# Fitting a nanobody around a tryptophan on ClpS

A tryptophan on a helix, with lysines and a glutamate close by, was the most distinctive residue of this site. The target was the ATP-dependent Clp protease adaptor ClpS from a Flavobacteriales bacterium, and the binder was a 124-residue nanobody. All structures and effects on binding here were a prediction model's best guesses, and none was measured.

Target sequence: MFVSDIKQNTKVKTKTKSTQDISARIILFNDEWHTFEEVIDQIILATGYRTAKAQAKTWEVHTKGKSTIYSGDLHKCLNISCILEKIGLSTEVQY

Starting nanobody: QVQLQESGGGLVQAGDSLRLSCAASGRTSSIVGMGWFRQAPGKEREFVAGIRLSSGEAHYADFVKGRFTISRDNVKNTVYLQMNSLKPEDTAVYYCAAVDADLEPTEDDPGFYWGQGTQVTVSS

The predicted pose of the binder on its target:
């Protein structure tokens, strides 16, 4: 057992500031596998956005190739990324 | 900066057709998509149709059901929304939107330029 790995469970794999202080954003990328409706529904699930906002974000993804879904707390960005990726959507968290 | 000029709205009867136009001007070289949203009184703004300018690929909201067609004229930097078989529930302010590839979106702003809107009223 590598003791440092076990005792480093609070270790972040990348160098980051405290999650409370970090301004981050979550980017959703276009793909050829998902319908407009599937993407809208997943954005709503991940964010709680109203349908109109999710529609606008989805159209931006389809036209621009990507969209910033949320900007703010890093922990929330990671949670949104997790939910979006449950159906195989491609995301990136930037900070 | 990009400016959007809408035209073609008006009052029509159910079953009629109407064609909306939206001309983009200014720094349009980074505009990659254009489209239409609408907002009826007391309702949220909703997506109607959008078109990718490079390919002409179009997307429509489900309620359109083949009644509306979006098209483009890249020489004039203009998109059109042909609205056929209009219904009273299509009554709304119709907003043109343009997507700038270089504009960084925020949580509350998807990075669109918006027109002032044009009223479409469909009477029974």
């Amino acid at each position: 057992m590598f003791v440092s790995d076990i005792k480093q469970n609070t270790k972040v794999k990348t160098k980051t500031k405290s999650t409370q202080d970090i301004s981050a954003r979550i980017i959703l990328f276009n793909d050829e596998w998902h319908t407009f409706e599937e993407v809208i529904d997943q954005i709503i699930l991940a964010t709680g956005y109203r349908t109109a906002k999710a529609q606008a974000k989805t159209w931006e993804v389809h036209t621009k190739g990507k969209s910033t879904i949320y900007s703010g707390d890093l922990h929330k960005c990671l949670n949104i990324s997790c939910i979006l990726e449950k159906i195989g959507l491609s995301t990136e968290v930037q900070y | 900066q990009v400016q959007l000029q809408e035209s073609g709205g008006g009052l029509v009867q159910a079953g009629d057709s109407l064609r909306l136009s939206c001309a983009a001007s200014g720094r349009t070289s980074s505009i990659v998509g254009m489209g239409w949203f609408r907002q009826a009184p007391g309702k949220e703004r909703e997506f109607v149709a959008g078109i990718r300018l490079s390919s002409g690929e179009a997307h429509y909201a489900d309620f359109v059901k083949g009644r509306f067609t979006i098209s483009r004229d890249n020489v004039k930097n203009t998109v059109y929304l042909q609205m056929n078989s209009l219904k009273p529930e299509d009554t709304a302010v119709y907003y043109c939107a343009a997507v700038d590839a270089d504009l960084e979106p925020t949580e509350d702003d998807p990075g669109f330029y918006w027109g002032q809107g044009t009223q479409v009223t469909v009477s029974s």

Residues were numbered sequentially along each chain, not by an antibody scheme. At the start, binder Phe37, Phe47, Val99 and Phe112 surrounded target Trp59, while the CDR3 loop reached along target Lys53, Lys57 and Lys64 and over to a neighbouring strand. Each step was made on the best design so far, called the parent.

## The Trp59 helix and the neighbouring strand

Step 1 changed binder glycine 33 to serine and glutamate 107 to arginine. Predicted binding to the target was impaired. In the parent, Gly33 had grazed target Trp59 and Thr63, while Glu107 had rested on target Tyr70 and made a backbone hydrogen bond to Lys53. The variant could not be placed reliably, so neither mutation could be singled out.

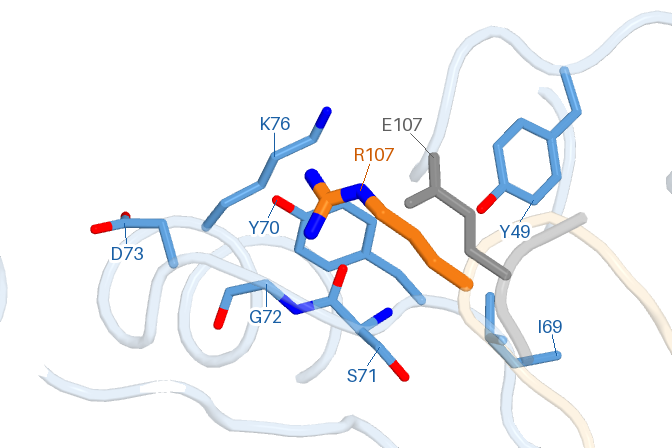
Glutamate 107 (old side chain, gray) to arginine (new, orange), laid onto the parent's pose, with target residues including Ile69, Tyr70 and Ser71 in blue. These views use one predicted model apiece and draw its polar contacts as dashes; the description keeps to bonds found in a majority of the models.

Step 2 changed glycine 50 to tyrosine and glutamate 104 to aspartate. This sequence was predicted to bind more loosely. Binder Gly50 had just reached target Trp59, whereas Glu104 had no stable partner. No dependable complex emerged, though a ring crowding the tryptophan was a plausible cause.

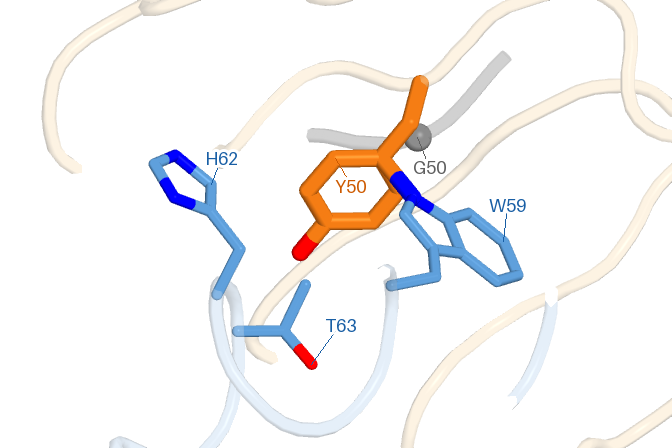
Glycine 50 to tyrosine beside target Trp59, His62 and Thr63.

Step 3 changed threonine 106 to isoleucine. The binder's modelled hold was about the same, and the parent stayed. The threonine's backbone had hydrogen-bonded to target Lys57, while the isoleucine only brushed target Arg25. The contacts did not explain why losing that bond cost so little.

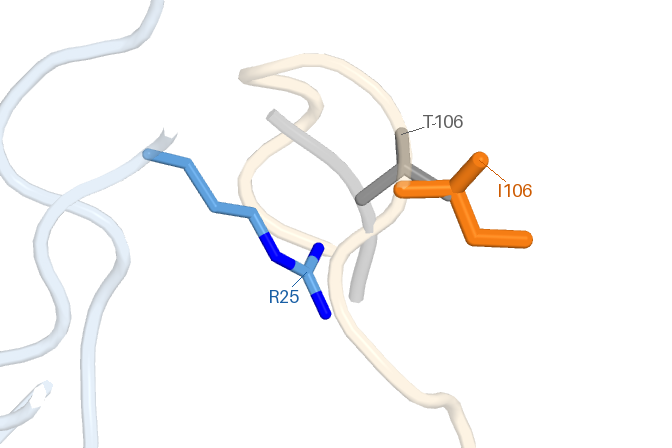
Threonine 106 to isoleucine near target Arg25, with the parent laid onto the new pose.

Step 4 changed proline 105 to serine. Predicted binding improved greatly, and the variant became the parent. Proline had lain against target Glu60 and Thr68. Serine hydrogen-bonded to Glu60 and also to Thr68, where the backbones of both partners took part. Proline has neither a hydroxyl nor a backbone NH to donate, so serine probably satisfied polar groups that proline had merely covered.

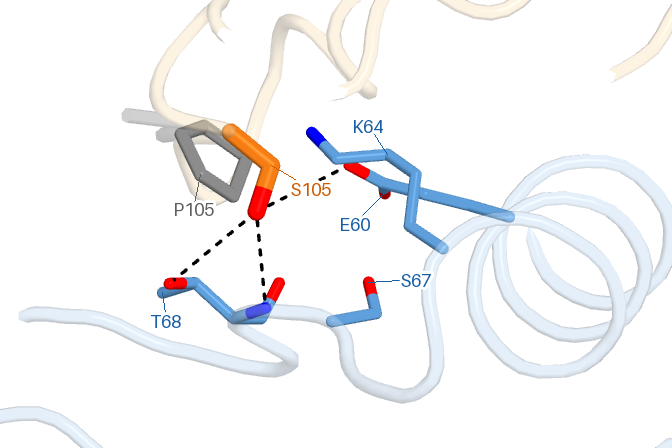
Proline 105 to serine among target Glu60, Lys64, Ser67 and Thr68.

## Around His62, Thr63 and Lys64

Step 5 changed glutamate 57 to isoleucine and valine 99 to alanine. The sequence was computed to bind about as tightly as the parent and was not kept. Binder position 57 lost a glancing contact with target His62, and Ala99 retained target Trp59 and Lys64 but let go of Thr63. Elsewhere, a backbone hydrogen bond formed from binder Gly111 to target Lys64 and one from binder Glu107 to target Lys53 disappeared, so gains and losses may have cancelled.

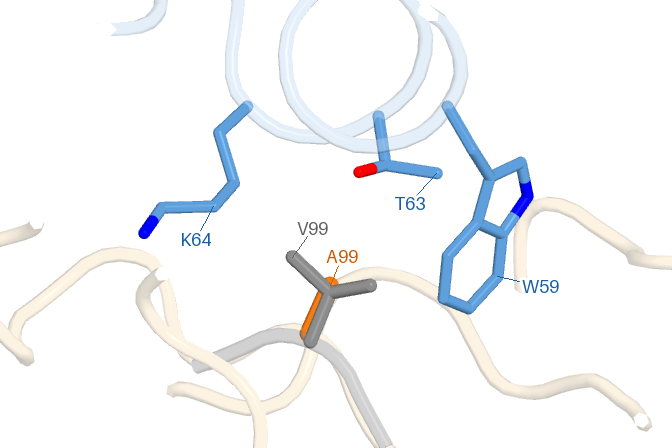
Valine 99 to alanine with target Trp59, Thr63 and Lys64.

Step 6 changed glycine 33 to glutamine and glutamate 107 to serine. The predicted hold was far weaker, with no trustworthy placement on the target. Glutamine may have been too bulky where glycine had skimmed target Trp59 and Thr63. However, binder Glu107 had touched target Tyr70 and bonded through its backbone to Lys53 and Lys57, so its replacement could also have mattered.

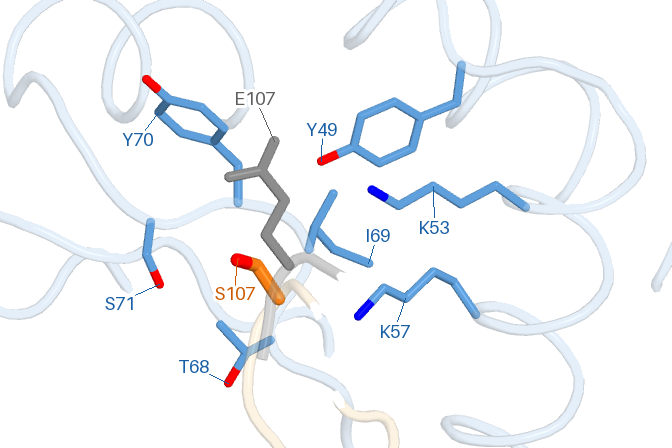
Glutamate 107 to serine near target Lys53, Lys57 and Tyr70.

Step 7 changed glycine 50 to glutamine and glutamate 57 to glycine. Modelled binding was impaired. Binder Gln50 pressed against target Trp59 and hydrogen-bonded to it, while Gly57 had no lasting contact. Binder Ala97 also reached the tryptophan, and binder Glu44 bonded to the backbone of target Thr51.

In exchange, binder Phe47 came off target Trp59, binder Val32 left target Thr63, and binder His59 lost its hydrogen bond to target His62. The glutamine seemed to have made its own contacts at its neighbours' expense, although it was not tested alone.

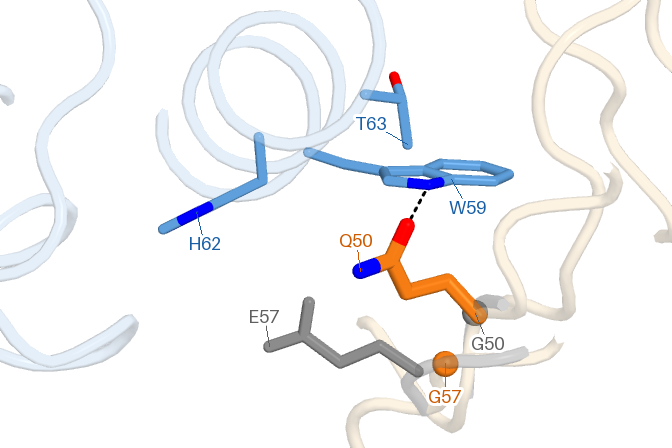
Glycine 50 to glutamine and glutamate 57 to glycine, with target Trp59, His62 and Thr63.

Step 8 changed glycine 50 to tyrosine and proline 110 to leucine. This sequence was expected to bind far more loosely, and its position on the target was uncertain. Binder Pro110 had lightly touched target Ala56, Lys57 and Glu60. Removing it may have loosened CDR3, on top of any crowding of target Trp59 by the tyrosine.

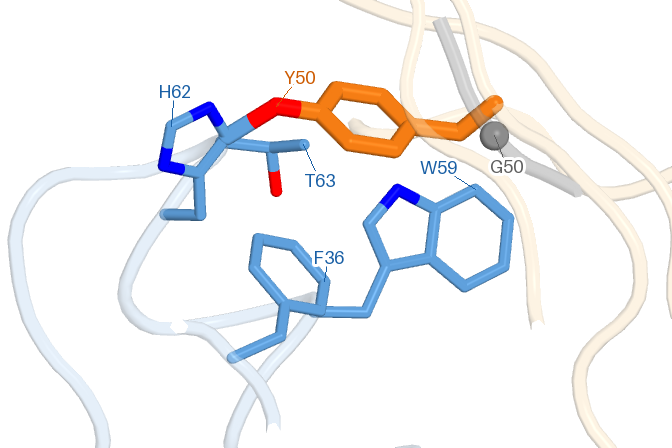
Glycine 50 to tyrosine with target Phe36, Trp59, His62 and Thr63.

## The rim and centre of the site

Step 9 changed serine 29 to phenylalanine, glutamate 57 to isoleucine and glutamate 107 to proline. The computed hold was stronger, and all three mutations passed into the parent. Neither Phe29 nor Ile57 made steady contact. Pro107 spread along target Thr68, Ile69, Tyr70 and Ser71, where glutamate had covered only Tyr70, and it kept the backbone bond to target Lys53 but not to Lys57.

Binder Asp62 and Ala97 settled against target Glu37 and Trp59, respectively. Binder Pro110 gained a backbone bond to target Lys64, while binder Ser105 lost its own to target Thr68. A compact ring fitting the strand was the likeliest explanation, but no variant isolated it.

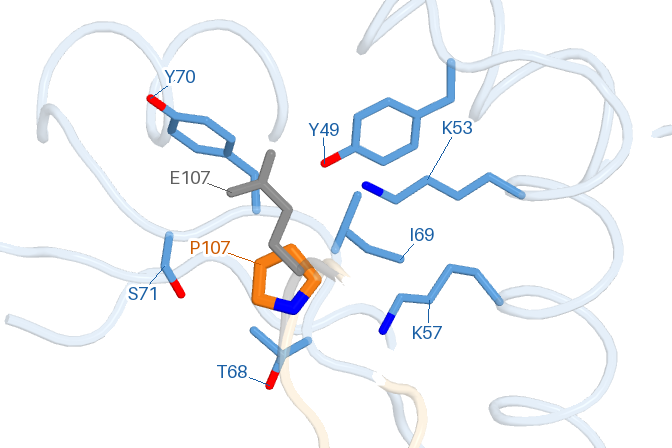
Glutamate 107 to proline alongside target Thr68, Ile69, Tyr70 and Ser71.

Step 10 changed glycine 33 to histidine and glycine 50 to glutamate. Predicted binding was severely impaired, leaving no reliable complex to inspect. Both glycines had bordered target Trp59, so there was probably too little room for a ring and a carboxylate, and burying the charge would have been costly.

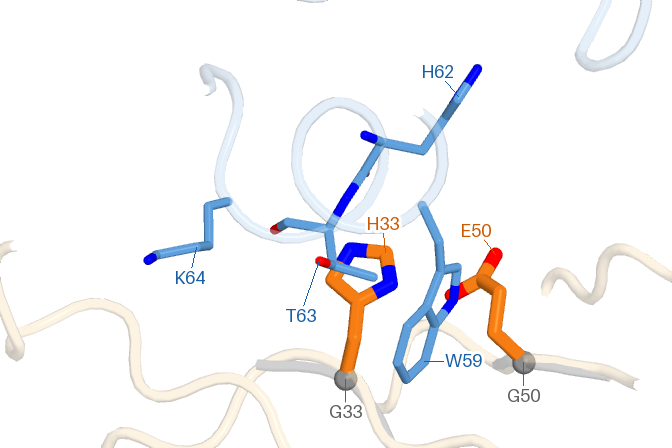
Glycine 33 to histidine and glycine 50 to glutamate, laid onto the parent's pose by target Trp59, His62 and Thr63.

Step 11 changed alanine 101 to proline and leucine 103 to lysine. The sequence was predicted to bind more tightly and became the parent. Both new residues only grazed target Lys64. Binder position 103 gave up its backbone bond to that lysine, and binder Pro107 lost its bond to target Lys53, so the contacts did not account for the gain. Proline may have stiffened the loop, or lysine may have suited a partly exposed position.

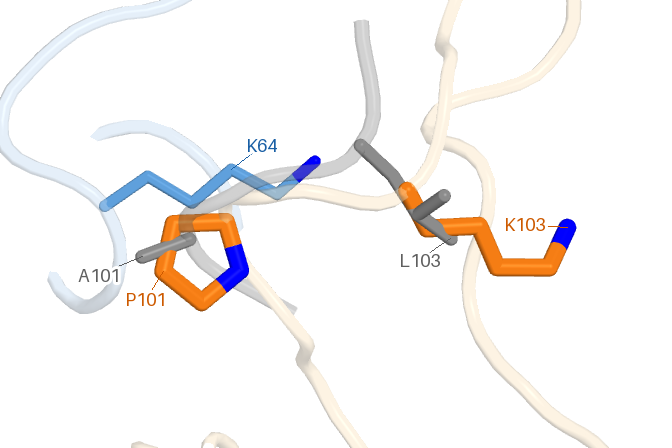
Alanine 101 to proline and leucine 103 to lysine near target Lys64.

Step 12 changed phenylalanine 112 to isoleucine. The binder's modelled hold was far weaker. The phenylalanine had lain against target Trp59 and Glu60, and without it no convincing binding position was found. Since this mutation came alone and isoleucine is also hydrophobic, the ring's reach and flat shape probably mattered.

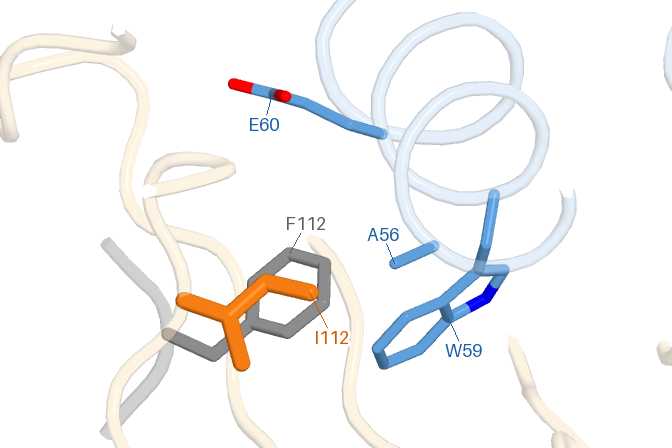
Phenylalanine 112 to isoleucine with target Ala56, Trp59 and Glu60.

## CDR2 and CDR3 along the helix

Step 13 changed isoleucine 51 to arginine. Predicted binding was roughly preserved, and the parent was retained. Like isoleucine, arginine only skimmed target Trp59, adding a faint contact with Thr63. Neighbouring binder Arg52 gained a hydrogen bond to the backbone of target His62, without evident benefit.

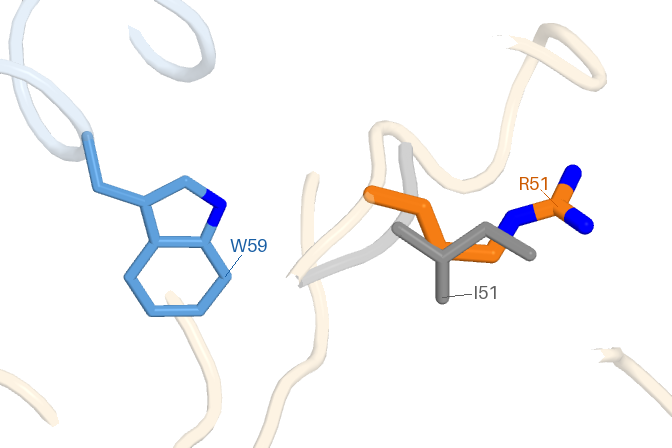
Isoleucine 51 to arginine near target Trp59.

Step 14 changed valine 99 to alanine and threonine 106 to serine. This sequence bound more tightly in the prediction, and both mutations were carried forward. Ala99 stayed against target Thr63 and Lys64 but left Trp59, while Ser106 kept the backbone bond to target Lys57. No new contact explained the result. Smaller side chains may have let the loop settle, but Ala99 had brought no net gain in step 5, with a different parent and partner mutation.

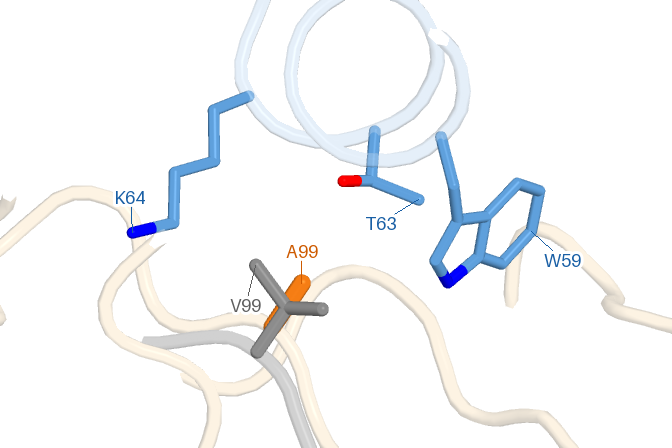
Valine 99 to alanine beside target Trp59, Thr63 and Lys64.

Step 15 changed glycine 50 to lysine and glycine 111 to arginine. The expected hold was far weaker, and the binder could not be positioned with confidence. The glycines had brushed target Trp59 and Lys64, respectively. Long side chains could have crowded either spot, and arginine might also have been repelled by the target's lysine.

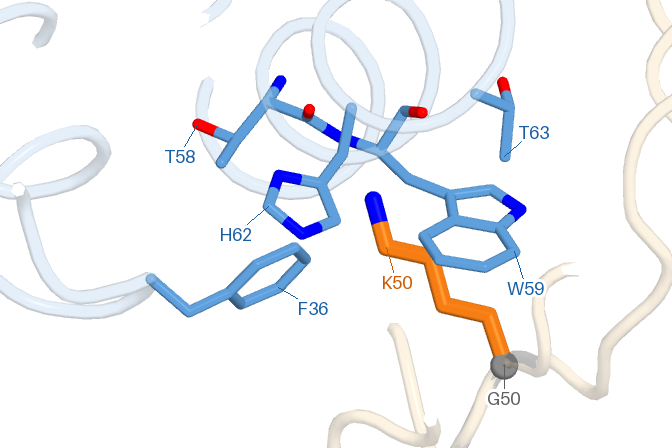
Glycine 50 to lysine, laid onto the parent's pose among target Phe36, Trp59 and His62.

Step 16 changed arginine 52 to asparagine, serine 106 to tyrosine and aspartate 108 to serine. Computed binding was greatly impaired. Binder Arg52 had formed a salt bridge with target Glu32 and leaned on His62, and asparagine did neither. Ser108 kept only a faint contact with target Lys53 in place of a salt bridge, while Tyr106 preserved the backbone bond to target Lys57.

Binder Asp62 also left target Glu37, and new contacts from binder Lys103 and Phe112 to target Lys64 did not compensate. The lost charge pairs were the probable cause, though the mutations were not separated.

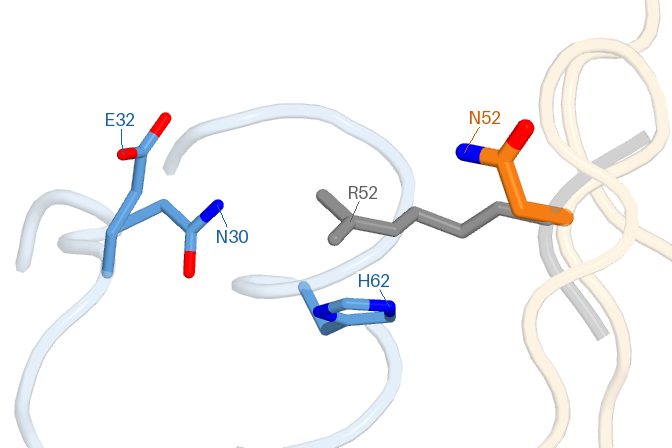
Arginine 52 to asparagine with target Asn30, Glu32 and His62.

## The whole interface

The best design came from step 14 and was predicted to bind far better than the start. It carried Phe29, Ile57, Ala99, Pro101, Lys103, Ser105, Ser106 and Pro107.

Final nanobody: QVQLQESGGGLVQAGDSLRLSCAASGRTFSIVGMGWFRQAPGKEREFVAGIRLSSGIAHYADFVKGRFTISRDNVKNTVYLQMNSLKPEDTAVYYCAAADPDKESSPDDPGFYWGQGTQVTVSS

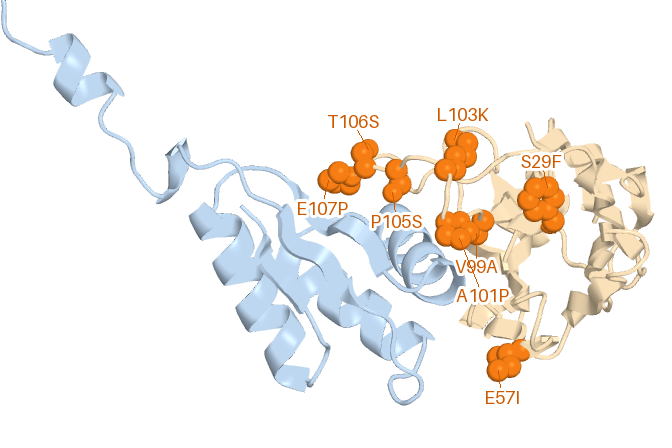
The final complex, with the target pale blue, the binder pale orange and side chains that differ from the start as orange spheres.

The predictions favored an aromatic cradle for target Trp59, built from binder Phe37, Phe47 and Phe112. In CDR3, they favored a small hydrogen-bond donor at 105 facing target Glu60, the only gain traced to a single mutation. Proline at 107 against the target strand, small residues at 99 and 106, and Pro101 with Lys103 were favored only as parts of combinations. The loop's backbone anchored it to target Lys57 and Lys64.

Around that core, the preferred design matched charges, pairing binder Glu44, Arg52 and Asp108 with target Arg50, Glu32 and Lys53, respectively. The predictions argued against giving up the latter two pairs together, or swapping the ring at 112 for isoleucine. They also favored leaving glycine at binder positions 33 and 50, and more tentatively at 111. None was mutated alone, but every variant that put a side chain there was predicted to bind worse.